Substitutions in an antibody Fv against LeuO

Our target was the HTH-type transcriptional regulator LeuO, from Pseudomonadota: MKSLQTLDLNLLKAFSVLMDERNVSKAAERLAITQPAMSGVLTRLRDSFDDPLFVQVQRGVVPTNQALELAPQVKKC

Our starting Fv, numbered sequentially along each chain, with H: marking heavy-chain residues, L: marking light-chain residues and target residues left unprefixed, was: VH: QVQLVQSGAEVKKPGASVKVSCKASGYTFTDGSINWVRQAPGQGLEWMGEIIPYYGTAYYDEKFQGRVTMTRDTSISTAYMELSRLRSDDTAVYYCARNVDWDDDGMAYWGQGTTVTVSS VL: DIQMTQSPSFLSASVGDRVTITCRASQSISSELAWYQQKPEKAPKRLIYKASTLESGVPSRFSGSGSGTEFTLTISSLQPEDFATYYCQQLGSYPLTFGQGTKLEIK

Predicted structure:
Amino acid sequence: MKSLQTLDLNLLKAFSVLMDERNVSKAAERLAITQPAMSGVLTRLRDSFDDPLFVQVQRGVVPTNQALELAPQVKKC
Amino acid sequence: QVQLVQSGAEVKKPGASVKVSCKASGYTFTDGSINWVRQAPGQGLEWMGEIIPYYGTAYYDEKFQGRVTMTRDTSISTAYMELSRLRSDDTAVYYCARNVDWDDDGMAYWGQGTTVTVSS
Amino acid sequence: DIQMTQSPSFLSASVGDRVTITCRASQSISSELAWYQQKPEKAPKRLIYKASTLESGVPSRFSGSGSGTEFTLTISSLQPEDFATYYCQQLGSYPLTFGQGTKLEIK
């Protein structure tokens, strides 16, 4: 399990926004970054946790079980 | 490099079932959903449903009212669509399809199609 | 369910013509619409997603516009290889319905 203490706070903020929006484009808009930048953030998050965290569906994304477990911990930060 | 390869053509009698496979390669199978779309001869495209391989859960168009089941086997990166109680108007080409990226809509990659013919 | 109505159902045009195909949704789908091209005996090919974003590798003579309930696909200068059937698809609400198609014939 990856430690939250070693992660960039900007990655954790982006994770939390994506949990709220369940949509990459809307999350990017809320964070005031481009969609390619948001996709890059998600790639870094996936690498950090060795888990997809979000899986794509036609109407946005759904979180993985690990993302659901992680979300309350990220909110404490 | 993303590729969806479907099983071969099928000829069935009314009342039978058909199970079409869709083998994915060139991406992580559990990262995104697979959609099923059919097209009767000379007709338009008809969306059937969407399976989420990570969970194994699916959303179906109500038009198929308990006749369709979408499944997957993650160990071989393969999605399946089974249609039961076949009728002659189920004669169609059946496609599997998916997106490329998080931030687009629709279906960028399509399988080659599987022709299912239902005749007595 | 959201109904998608394409117009026209059939269109005949000459090489070089400007062609416009319209899709109307029975309720607002924001910009959640894709356009597809399908040639005989082939799988559909996505041309445009999110109503107006051109797919990589698709010629710039194709463009999409619209939001809410009315959407257009435009081909600015028709080429012989554009002979195909065109479909819109809404992605605003399940089920993800298609328009009935527009068959475009050259000449």

Every structure and outcome here came from computational prediction, and none was confirmed by experiment.

1. Here's the takeaway for H:S33L: predicted binding deteriorated. The substitution replaced a small, polar serine in CDR-H1 with a larger, hydrophobic leucine. Neither the starting Fv nor this variant could be placed reliably on the target, so I had no contacts to explain the loss. The start remained the working design.

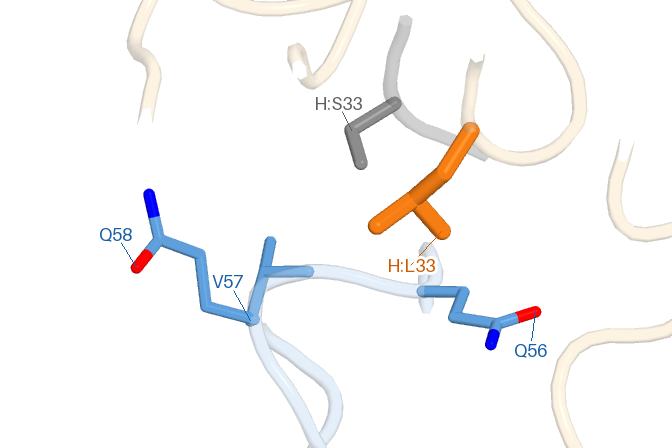
H:S33L is shown with target Q56, V57 and Q58, with the old side chain in gray, the new one in orange and the target's residues in blue. Here and below, any dashes link polar atoms that lie close in one sampled model; some don't hold up in repeat predictions, and the text doesn't count them.

2. Carrying H:D101Q, the binder was predicted to bind about as well as the working design. Glutamine removed a negative charge from CDR-H3 while keeping the position polar. The binding mode was uncertain both before and after, and the aspartate stayed.

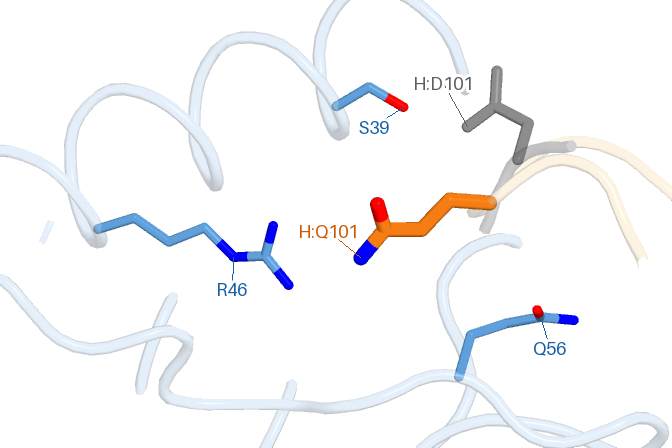
H:D101Q is shown with target S39, R46 and Q56.

3. Here's my read on H:N99F: probably no real difference in predicted affinity. An aromatic ring took the place of a small amide in CDR-H3, but the Fv still found no convincing position on the target. A tie between two such uncertain complexes said little about this site's preferences, and the asparagine was retained.

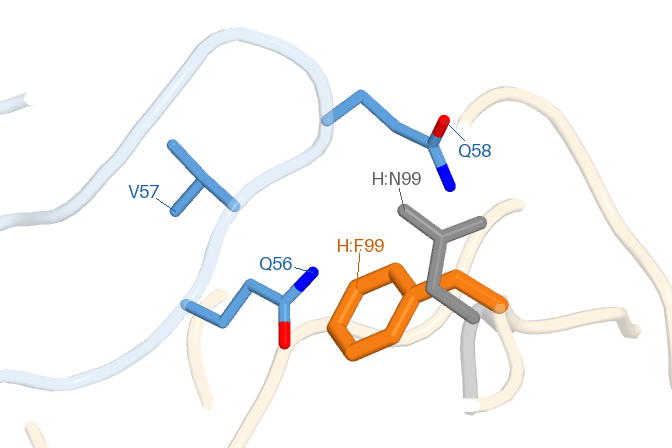
H:N99F appears alongside target Q56, V57 and Q58.

4. The takeaway for H:S33R was that computed binding weakened. This time the CDR-H1 serine gave way to a long, positively charged side chain. Without a dependable complex for either design, I couldn't separate an effect of charge from one of size. The substitution was dropped.

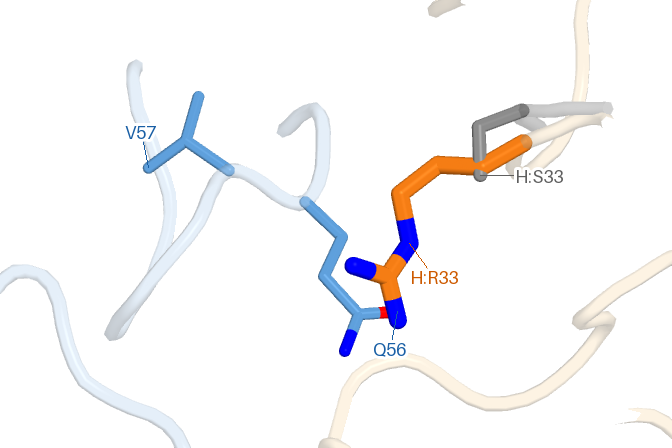
H:S33R is shown with target Q56 and V57, with the old binder laid onto the new pose.

5. With H:S33W, the binder fell behind the working design in predicted binding. Again there were no trustworthy contacts to read, and serine stayed. Aliphatic, charged and aromatic replacements had now all lost ground. All were larger than serine, so my tentative inference was that this position had little room.

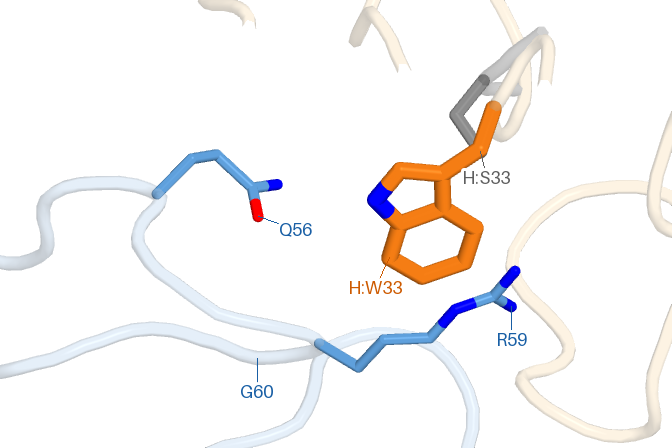
H:S33W is shown with target Q56, R59 and G60, with the old binder superimposed on the new pose.

6. My read on H:V100D was a probable gain in predicted affinity, and this variant became the working design. With valine at this CDR-H3 position the binding mode had been unresolved; with aspartate, there was an interface to examine. Yet H:D100 itself made no consistent contact with the target, so direct contacts didn't explain the gain. Trading a branched, hydrophobic side chain for a charged one may have favored a more suitable loop shape.

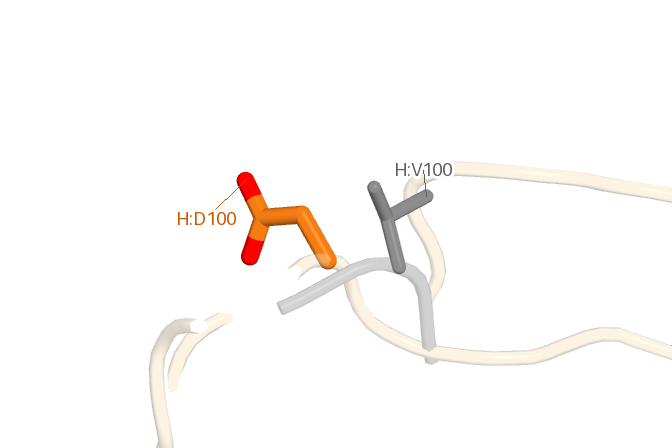
H:V100D is shown with no target residue close enough to be drawn.

7. Here's the takeaway for H:M107T: modelled binding held steady. Methionine at this CDR-H3 position only grazed target Q58, as did the shorter, more polar threonine. Elsewhere, H:N35 came to rest against Q58, H:R98 hydrogen-bonded to Q56, and the H:W102 backbone bonded to Q35. Meanwhile H:Y55 lost its packing against V62, and H:D103 its hydrogen bond to S25. Those changes may have offset one another, and methionine was kept.

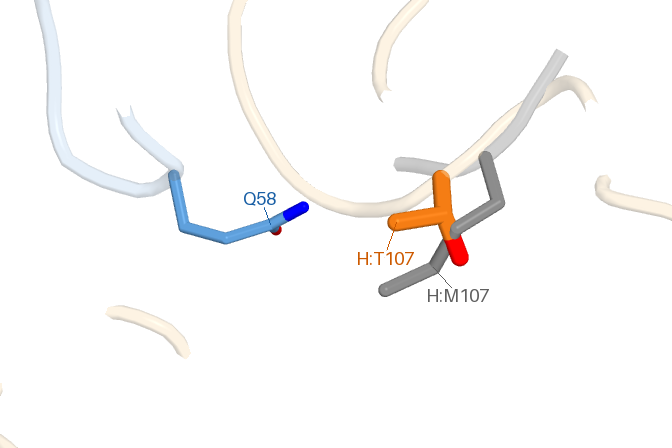
H:M107T appears with target Q58.

8. Carrying H:D104N, the binder was essentially level with the working design in computed binding. The CDR-H3 aspartate had brushed target N23, Q58, R59 and G60, whereas its neutral counterpart brushed Q56. H:N35 gained packing against Q58, and the H:D101 backbone lost a hydrogen bond to Q56. The charge seemed to matter little in this setting, and the substitution wasn't carried forward.

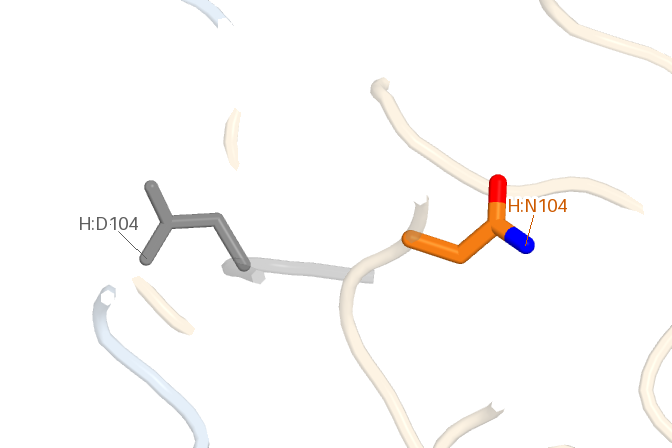
H:D104N is shown with the old binder laid onto the new pose and no target residue near enough to draw.

9. Here's my read on H:S33P: probably a large loss in predicted affinity. In the working design, H:S33 lay against target V57 and made a backbone-to-backbone hydrogen bond with Q56, in a strand. With proline, the Fv no longer had a reliable placement. Proline lacks an amide hydrogen and restricts the backbone, so it plausibly disrupted that pairing. Together with the bulkier replacements, this suggested a need for close approach by a small residue with an ordinary backbone. Serine stayed.

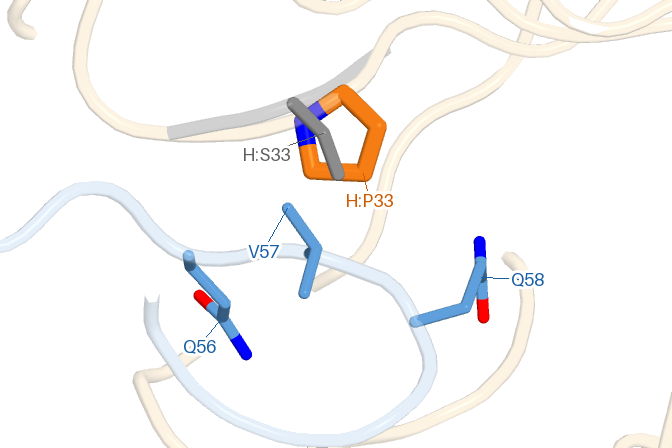
H:S33P is shown with target Q56, V57 and Q58.

10. The takeaway for H:N99K was that predicted binding deteriorated sharply. The CDR-H3 asparagine had nestled against target Q56, and with lysine the binding mode became uncertain. A long, charged side chain may have been hard to accommodate so close to the strand. Phenylalanine had made little difference here, but in a design that had no settled interface to lose. The working design kept its asparagine.

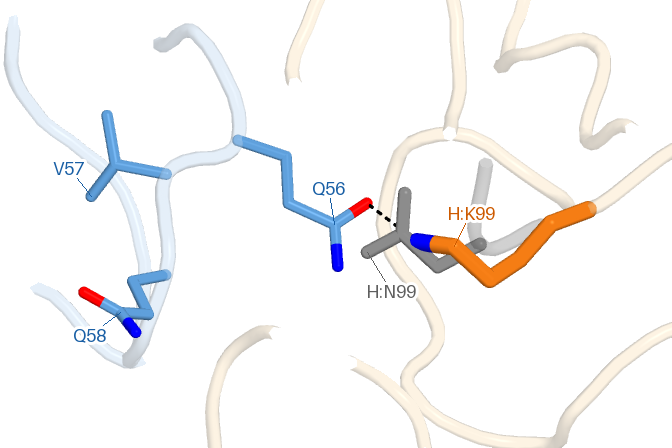
H:N99K appears with target Q56, V57 and Q58.

11. Carrying H:Y55V, the binder was predicted to bind far more weakly than the working design. This CDR-H2 tyrosine had packed against target V62 and hydrogen-bonded to the backbone of P63. Valine offered neither the ring's reach nor its hydroxyl, and no credible complex emerged. Either feature could have mattered, since the substitution removed both at once. Tyrosine was retained.

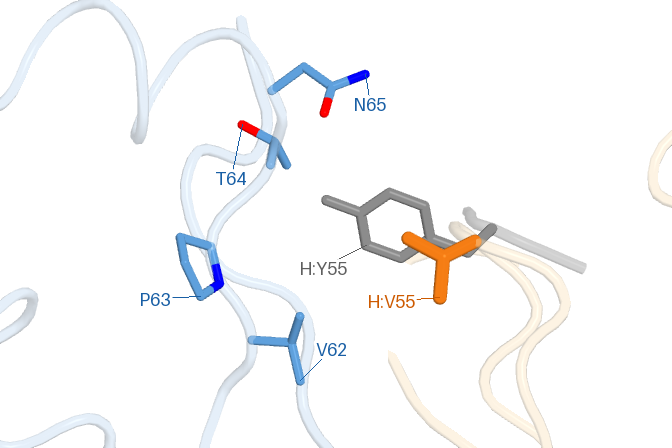
H:Y55V is shown with target V62, P63, T64 and N65.

12. My read on H:D105L was probably no real change in computed affinity. Both aspartate and leucine made only glancing contact with target Q58, so the added hydrophobic surface in CDR-H3 apparently found little to cover. A hydrogen bond appeared between L:K50 and target Q35 without a clear benefit, and the working design stayed as it was.

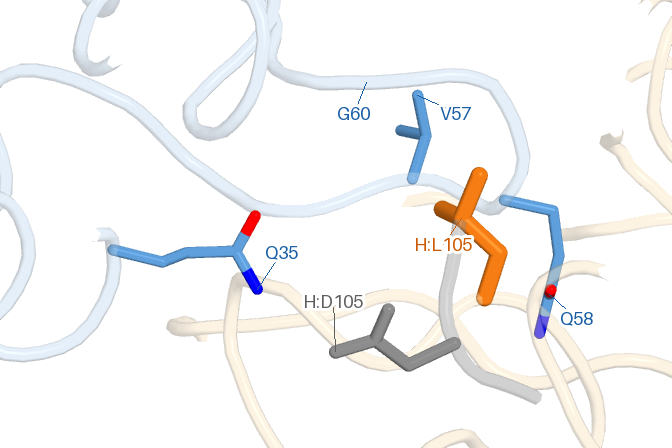
H:D105L appears with target Q35, V57, Q58 and G60.

13. Here's the takeaway for L:Y94F: predicted binding improved. The CDR-L3 tyrosine had leaned on target R59, while phenylalanine lay against both Q58 and R59, in the loop between two target strands. Q58 also gained packing from H:N35 and a hydrogen bond from H:N99. H:D104 replaced H:D103 as a hydrogen-bond partner of S25, H:E50 lost its packing against V57, and the H:D101 backbone lost its bond to Q56. I inferred that removing the hydroxyl let Q58 settle more snugly between the two antibody chains. The substitution joined H:V100D in the working design.

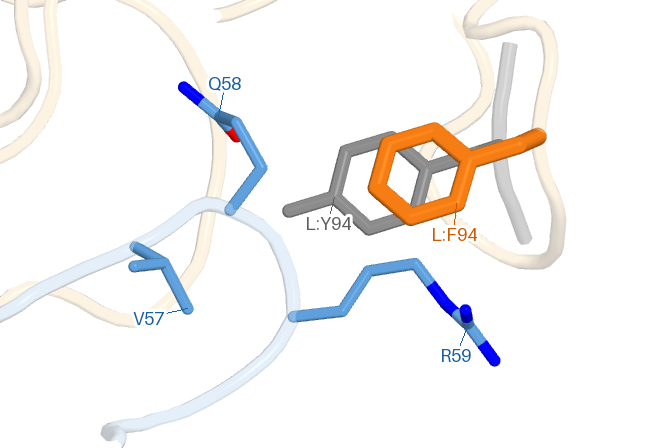
L:Y94F is shown with target V57, Q58 and R59.

14. With H:G32I, the binder was greatly improved over the working design in predicted binding. Glycine in CDR-H1 had scarcely reached target V55 and Q56, whereas isoleucine packed against Q56. The H:W102 backbone gained a hydrogen bond to Q56, although that tryptophan lost its packing against F54. H:N35 went from packing against Q58 to hydrogen-bonding with it, and H:D104 switched its bond from S25 to N23. Isoleucine may have filled a gap beside Q56 and steadied a loop that glycine had left flexible. It was carried forward.

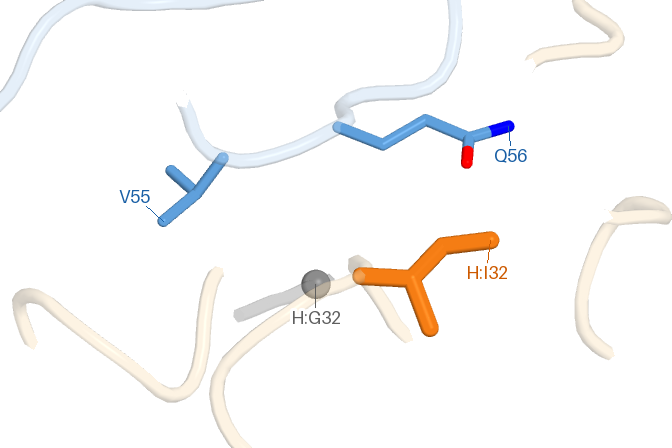
H:G32I appears with target V55 and Q56.

15. Here's my read on L:E32D: probably no real difference in modelled affinity. The CDR-L1 glutamate had formed a salt bridge with target R59. Aspartate kept the charge but was one methylene shorter, and made no lasting target contact. The bridge therefore seemed to contribute little, as can happen when water competes for charged groups. Glutamate stayed.

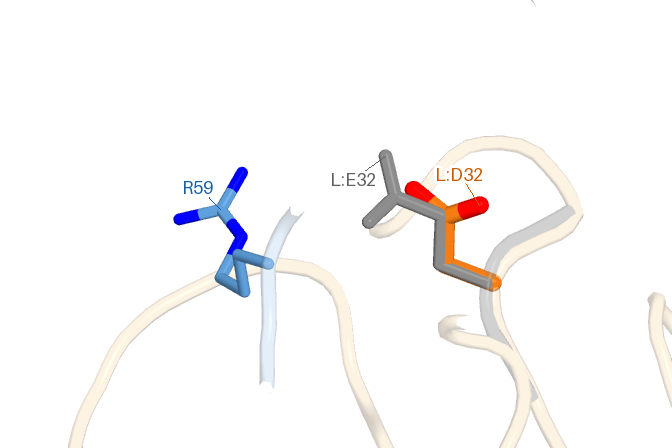
L:E32D is shown with target R59.

The best design overall carried H:G32I/H:V100D/L:Y94F: VH: QVQLVQSGAEVKKPGASVKVSCKASGYTFTDISINWVRQAPGQGLEWMGEIIPYYGTAYYDEKFQGRVTMTRDTSISTAYMELSRLRSDDTAVYYCARNDDWDDDGMAYWGQGTTVTVSS VL: DIQMTQSPSFLSASVGDRVTITCRASQSISSELAWYQQKPEKAPKRLIYKASTLESGVPSRFSGSGSGTEFTLTISSLQPEDFATYYCQQLGSFPLTFGQGTKLEIK

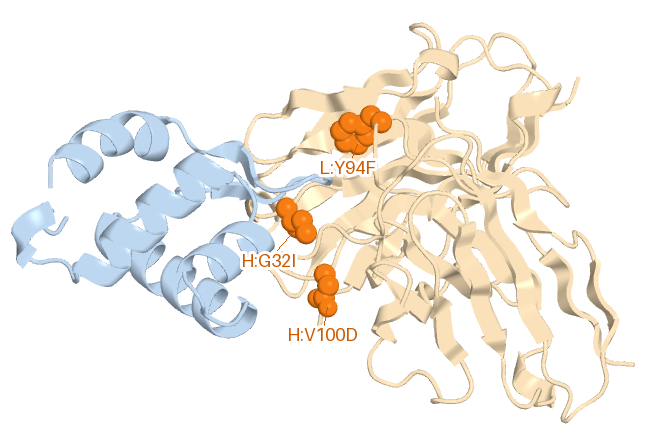
The whole final complex is shown with the target in pale blue, the binder in pale orange and the side chains that differ from the start as orange spheres.

This design was predicted to bind far better than the start, with moderate confidence in its interface. So what did LeuO want from a binder? The predictions favored a close fit along the target's strand and loop from V55 to R59. At Q56, that meant a hydrophobic side chain at H:I32, a small serine at H:S33, and backbone hydrogen bonds from CDR-H1 and CDR-H3. At Q58, it meant polar partners in H:N35, H:E50 and H:N99, with nonpolar packing from L:F94 and L:L96. R59 lay against L:F94 and bonded to the backbones of L:L91 and L:G92.

Around that center, the modelled interface used large aromatic side chains: H:Y54 against target P52, V55 and T64, H:Y55 against V62 and the P63 backbone, and H:W102 against V24, L42, R46, Q56 and V61. The acidic H:D31 added a salt bridge to R46. Of these outer positions, only H:Y55 was tested by substitution.

The predictions also favored aspartate over valine at H:D100, although its final contact ran through the backbone. They were largely indifferent to the substitutions tried at H:D101, H:D104, H:D105, H:M107 and L:E32. What they argued against was bulk or proline at H:S33, lysine at H:N99, and cutting H:Y55 down to valine.